# Reading a nanobody interface on an ABM domain

The target is an ABM domain-containing protein, or one domain of it. The site is a loop running into a strand, with helices alongside.

Target sequence: MINIVAKITPNAALFTECKGRLQQMLQPTLAEPGCIRFELYEDLDQQCLFLIEKFASQAALDEHYQQPYVKEVFAFYESALALPVEINKLHMI

Starting nanobody: DVQLVESGGGLVQPGGSLRLSCAASGFTSSSYFMGWFRQAPGKEREFIGTIVLRDGRIWYAVSEKGRFTISRDNSKNTLYLQMNSLRPEDTAVYYCARTIFSDYSGSLAYWGQGTLVTVSS

Folding the sequences together gives this model.
Amino acid sequence: MINIVAKITPNAALFTECKGRLQQMLQPTLAEPGCIRFELYEDLDQQCLFLIEKFASQAALDEHYQQPYVKEVFAFYESALALPVEINKLHMI
Amino acid sequence: DVQLVESGGGLVQPGGSLRLSCAASGFTSSSYFMGWFRQAPGKEREFIGTIVLRDGRIWYAVSEKGRFTISRDNSKNTLYLQMNSLRPEDTAVYYCARTIFSDYSGSLAYWGQGTLVTVSS
Repeated sequence: MINIVAKITPNAALFTECKGRLQQMLQPTLAEPGCIRFELYEDLDQQCLFLIEKFASQAALDEHYQQPYVKEVFAFYESALALPVEINKLHMI
Repeated sequence: DVQLVESGGGLVQPGGSLRLSCAASGFTSSSYFMGWFRQAPGKEREFIGTIVLRDGRIWYAVSEKGRFTISRDNSKNTLYLQMNSLRPEDTAVYYCARTIFSDYSGSLAYWGQGTLVTVSS
């Protein structure tokens, strides 16, 4: 089981576009056999986004990263972020 | 076309100091982590430390003993590694990396070719 909290901090001018792209990624990601949890949240005070993710294995996460709809979001990130993505891989206690 | 080029490696005596540079080109933003890794002969690549280019937050590997310092220039296109009190076990090829993900995972990590540091009396 792979548990992730990702913090995404877009450029302010691109926040709404970034949110929209991440929203469009939700359904295809949830349809992946190895995806257990994939939820998007926003922090309106700081204009950042959070993904709460759970995948069955590292192999399932690697398969997720190879999807065309994920690669499109990652390509968008290259020019659209104010800060790079902070990835926290977590263990349930 | 993105590129990372390490420089500043060479031969240094034990107890000496050396400053490595990593020049980045072809990137359109500074919204990246940049970091230093090393690989000694016959060993796995070892994380040294990383910086958030835009805001300057830095952290080092838990095993780091405080002899190495990461910094960057004003353009945020050059990363430095200041190495002090060098020991023969610091002999390795030193690599810089750049990525949008804090764990350096995934296909979006960019790596340089490395610069050799030899610590020998």

All structures and binding effects here are computed predictions, with no experimental measurement behind them. Residues are numbered sequentially along each chain, without an antibody numbering scheme. Each step is compared with the parent sequence, the best design up to that point.

## The binder's loops and the target's loop

What is the net effect on binding of making S31V, R54I and S102Y together? A large predicted loss. In the parent, binder S31 hydrogen-bonds to the target backbone at L81 and A82, R54 does so at A82, and S102 at V85 and I87. The variant cannot be placed reliably on the target, and no single swap can be blamed.

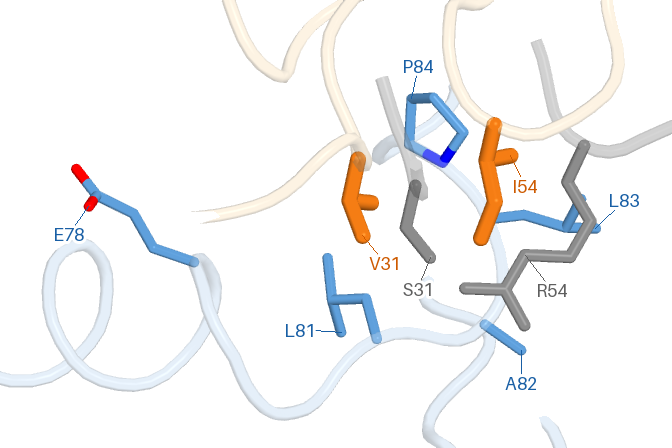
S31V and R54I near target L81, A82 and L83, with old side chains gray, new ones orange and target residues blue. Each close-up shows one of several predicted models, with close polar atoms joined by dashes; the text follows the consensus of the predictions, so the two can differ.

What happens to binding with S31I, I100L and S102I? It is predicted to fall sharply. Binder I100 rests against target Y77 and, like S102, pairs its backbone with target V85. No dependable complex emerges. Replacing small serines with branched hydrocarbons may crowd the interface, though the three effects cannot be separated.

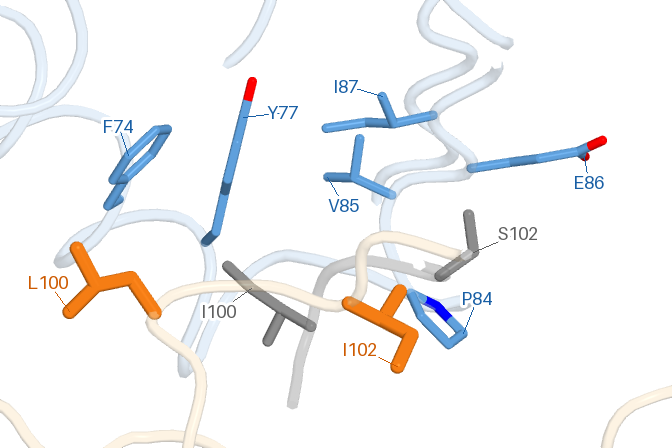
S102I and I100L beside target Y77, V85 and I87.

After V52D, does the binder attach better than before? No, it is expected to attach far less well. Binder V52 lies against the ring of target P84, whereas the variant finds no convincing fit. Burying a charge against that nonpolar ring is probably costly.

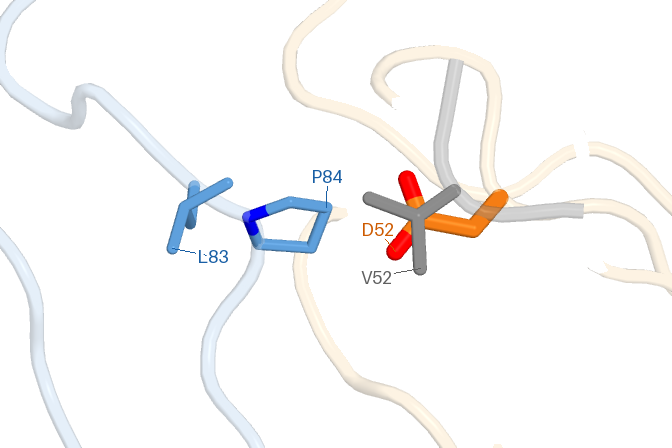
V52D beside target L83 and P84.

Would the R54N variant lose grip on the target? No, its modelled grip tightens, and it becomes the parent sequence. Asparagine, like arginine, hydrogen-bonds to the backbone of target A82 and touches L83. A shorter side chain may give up less freedom on binding, but the contacts themselves do not explain the gain.

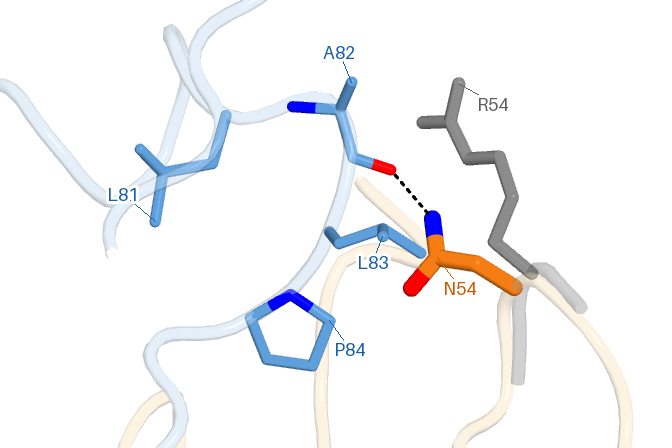
R54N beside target A82 and L83.

## CDR1 and CDR3 along the helix and strand

What is the net effect of combining S31T, Y32D and G106V? A large loss in computed binding, with no trustworthy placement. In the parent, binder S31 contacts target L81, Y32 touches and hydrogen-bonds to target E78, and G106 has no steady partner. Aspartate at 32 could repel E78, although the other swaps may contribute.

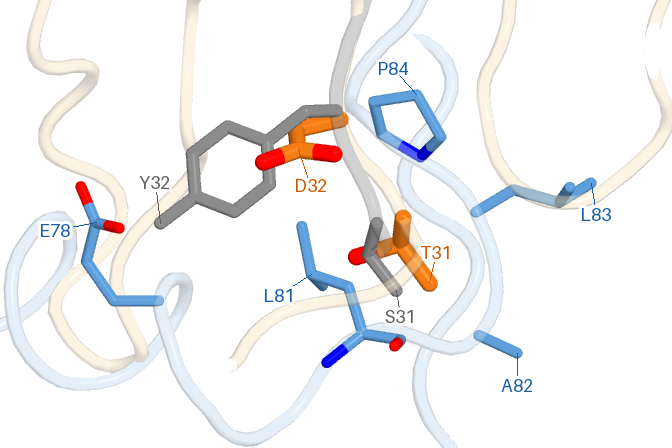
S31T and Y32D laid onto the parent's pose, near target E78 and L81.

What happens to binding with S102G? It likely drops steeply, as the model no longer settles on a complex. Binder S102 pairs with the backbone of target V85, touches E86 and hydrogen-bonds to the backbone of I87. Glycine removes the hydroxyl and adds flexibility, either of which could undo that pairing.

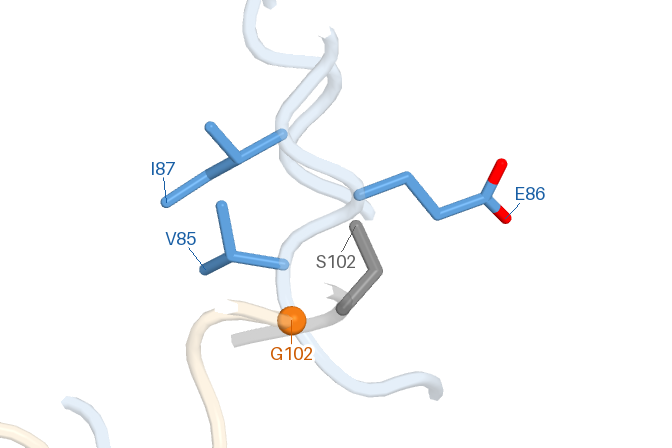
S102G beside target V85, E86 and I87.

Does Y32L help the binder attach? No, predicted attachment is much weaker, and the binder's position becomes uncertain. Tyrosine offers target E78 a ring to lean on and a hydrogen bond. Leucine's side chain cannot donate that bond, which suggests that hydrophobic bulk alone is insufficient here.

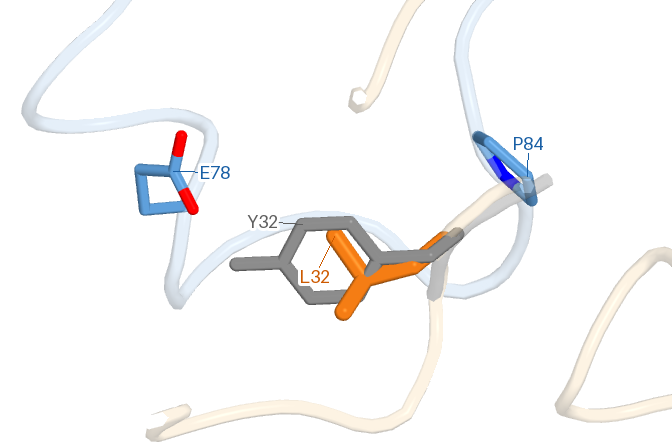
Y32L near target E78 and P84.

Would S102Y on its own cost the binder its grip? Yes, the computed grip loosens greatly. Serine's contacts with target V85, E86 and I87 give way to no clear binding arrangement. Tyrosine keeps a hydroxyl, but carries it on a large ring, probably too far out to serve the same purpose.

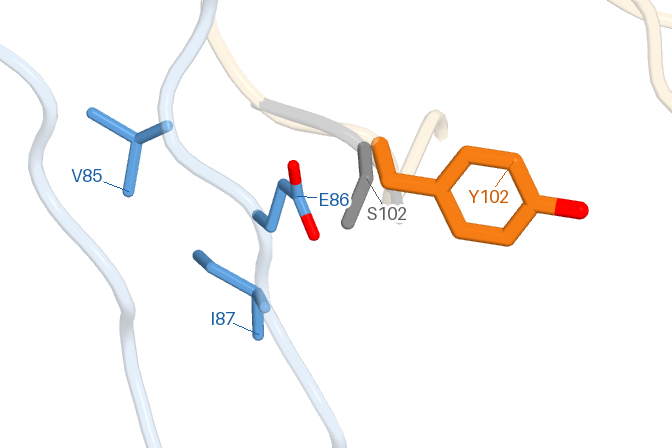
S102Y beside target V85, E86 and I87.

## CDR3 and its flanks

What is the net effect of T99S? A predicted gain in binding, so this swap joins R54N in the parent sequence. Neither threonine nor serine makes steady contact with the target here, leaving the result unexplained by contacts. Removing a methyl group might let CDR3 settle more comfortably.

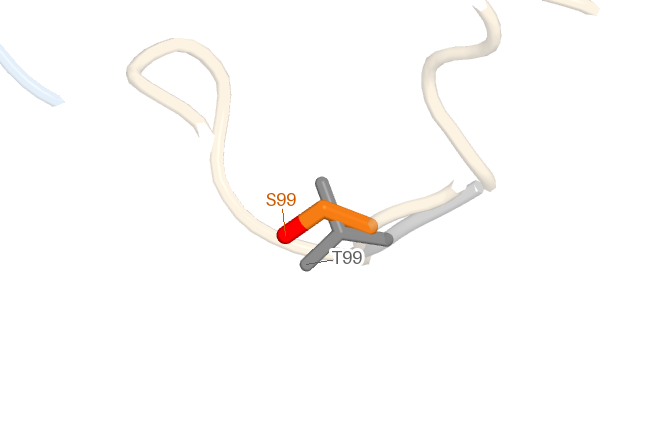
T99S, with no target residue close enough to be drawn.

What happens to binding with S102M? It is expected to go far down. Serine's bonds to the backbone of target V85 and I87 have no counterpart, because the variant lacks a reliable pose. Methionine is flexible, yet it is longer and has no hydroxyl, so it may simply not fit against the strand.

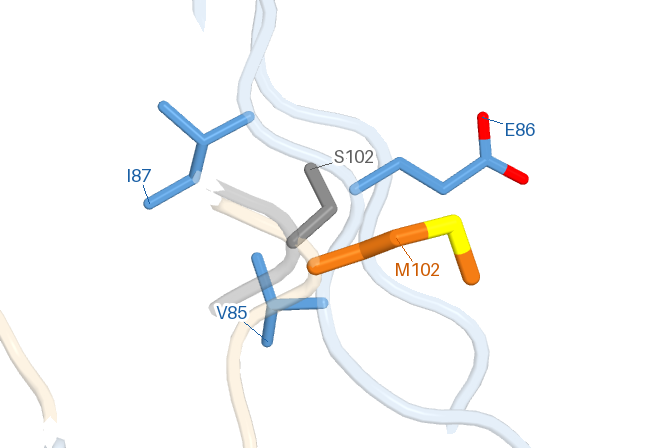
S102M beside target V85, E86 and I87.

Does the binder attach better after L108F? No, far less well in the prediction. Binder L108 nestles against target F74, while the variant yields no credible complex. Two aromatic rings can pair favorably, but this space may be too tight for a wider, stiffer side chain.

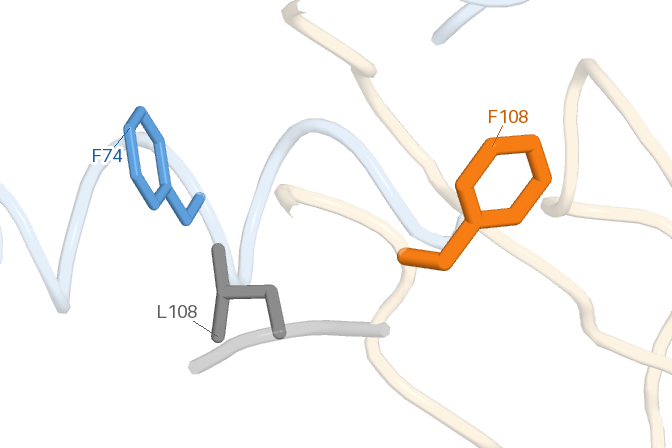
L108F laid onto the parent's pose, beside target F74.

## Nonpolar patches and charged edges

Would S31L weaken the binder's hold? Yes, its predicted hold loosens. Leucine spreads across target L81, A82, L83 and P84, and binder I100 gains contact with P84, but serine's hydrogen bond to the L81 backbone disappears. The extra packing apparently fails to make up for the lost bond or the added bulk.

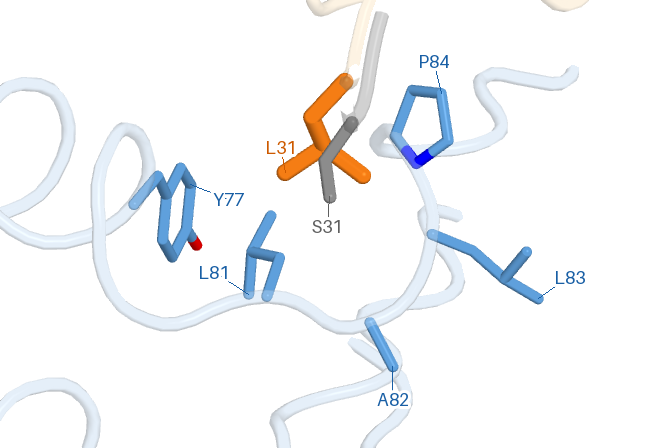
S31L beside target L81, A82, L83 and P84.

What is the net effect of R57M, I100A and D103Q together? A large modelled loss, with no well-defined complex. The swaps remove the charges behind two salt bridges, binder R57 to target E86 and binder D103 to target K89, and shorten the side chain that meets target Y77. Any of these could matter.

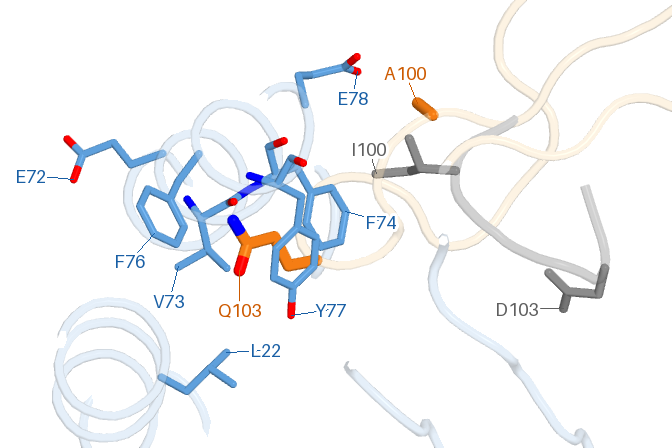
I100A and D103Q laid onto the parent's pose, with target F74, Y77 and E78 among the residues drawn.

What happens to binding with R98T? It is predicted to plunge, leaving the binder without a secure position. Binder R98 only grazes target E78, so direct contact hardly explains the size of the loss. Arginine may support the shape of CDR3 or supply helpful positive charge near that glutamate.

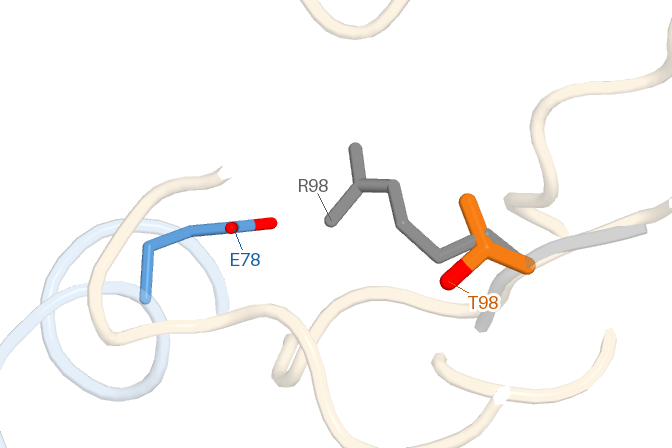
R98T laid onto the parent's pose, near target E78.

## Where the target's loop meets its strand

After S31V, N54R and I100L, does the binder attach better? Yes, it is predicted to, and all three swaps enter the parent sequence. Binder V31 gives up serine's hydrogen bond and packs against target E78, L81, L83 and P84. The restored R54 keeps asparagine's contacts with target A82 and L83. Binder L100 retains target Y77 and V85 while adding P84, and binder F101 now reaches target Y65.

Better nonpolar packing is a plausible cause, though no swap is isolated. S31V and I100L each appeared earlier in poorly ranked combinations that also replaced S102, which may have masked their value.

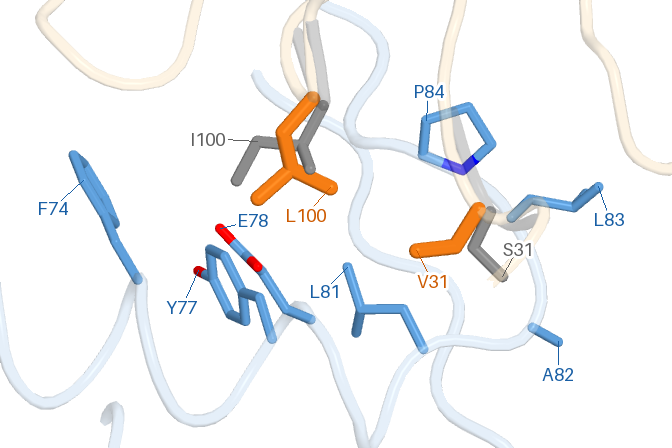
I100L and S31V near target Y77, L81, L83 and P84.

Would the L100P variant lose grip? Yes, its computed grip loosens. Proline keeps the backbone hydrogen bond with target V85 but loses leucine's packing against Y77 and P84, and binder Y32 loses its bond to target E78. Backbone pairing seems to need support from a side chain with enough reach.

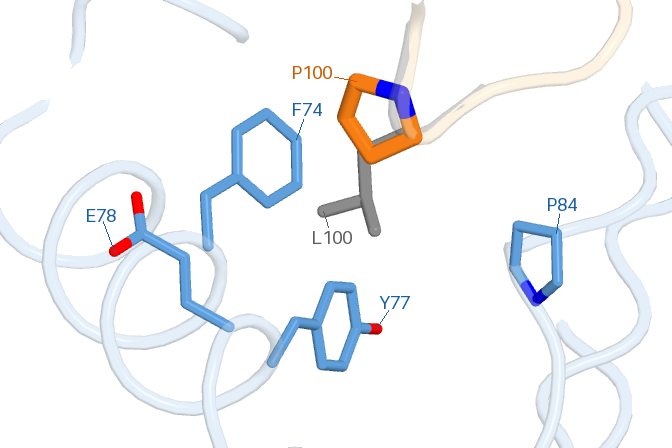
L100P near target Y77, E78 and P84.

What is the net effect of S102Y in this parent sequence? A large predicted loss. Serine bonds to the backbone of target V85 and I87, whereas the tyrosine variant again cannot be placed with confidence. The changed packing nearby apparently makes no room for a ring.

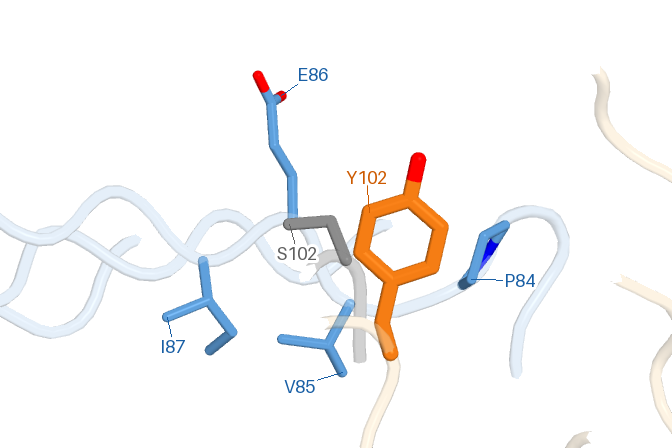
S102Y beside target P84, V85, E86 and I87.

## The whole interface

The best design overall: DVQLVESGGGLVQPGGSLRLSCAASGFTSSVYFMGWFRQAPGKEREFIGTIVLRDGRIWYAVSEKGRFTISRDNSKNTLYLQMNSLRPEDTAVYYCARSLFSDYSGSLAYWGQGTLVTVSS

It differs from the start by S31V, T99S and I100L, with position 54 back at arginine. Its predicted binding is far better than the start's, and its modelled interface is moderately confident.

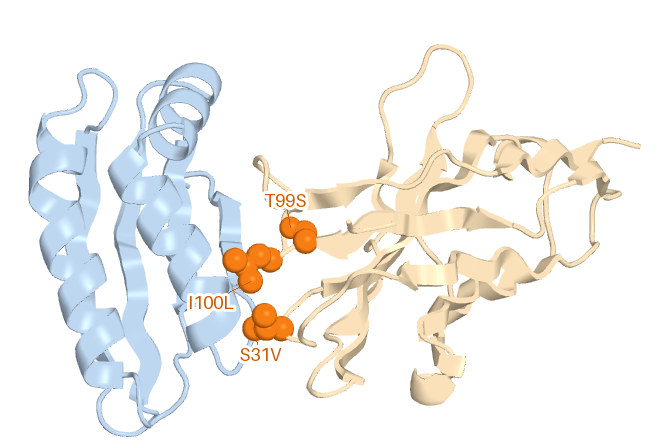
The whole final complex, with the target pale blue, the binder pale orange and side chains that differ from the start as orange spheres.

The predictions favor a CDR3 that pairs with the target backbone at V85 through binder positions 100 and 102. Serine is preferred at 102, where both smaller and larger replacements fare much worse. Around it, nonpolar binder residues L100, F101 and L108 cover target Y65, F74 and Y77, while V31, F33 and V52 gather around target P84. Valine at 31 and leucine at 100 are supported only in combination.

The favored polar contacts are binder Y32 with target E78, and arginine or asparagine at 54 with the backbone of target A82. The best design also keeps the salt bridges from binder R57 and D103, though neither is tested alone. At the base of CDR3, the predictions prefer R98 and S99 despite their little or no target contact. They disfavor a negative charge at 52, leucine at 31 or 32, proline at 100, phenylalanine at 108 and every tested departure from serine at 102.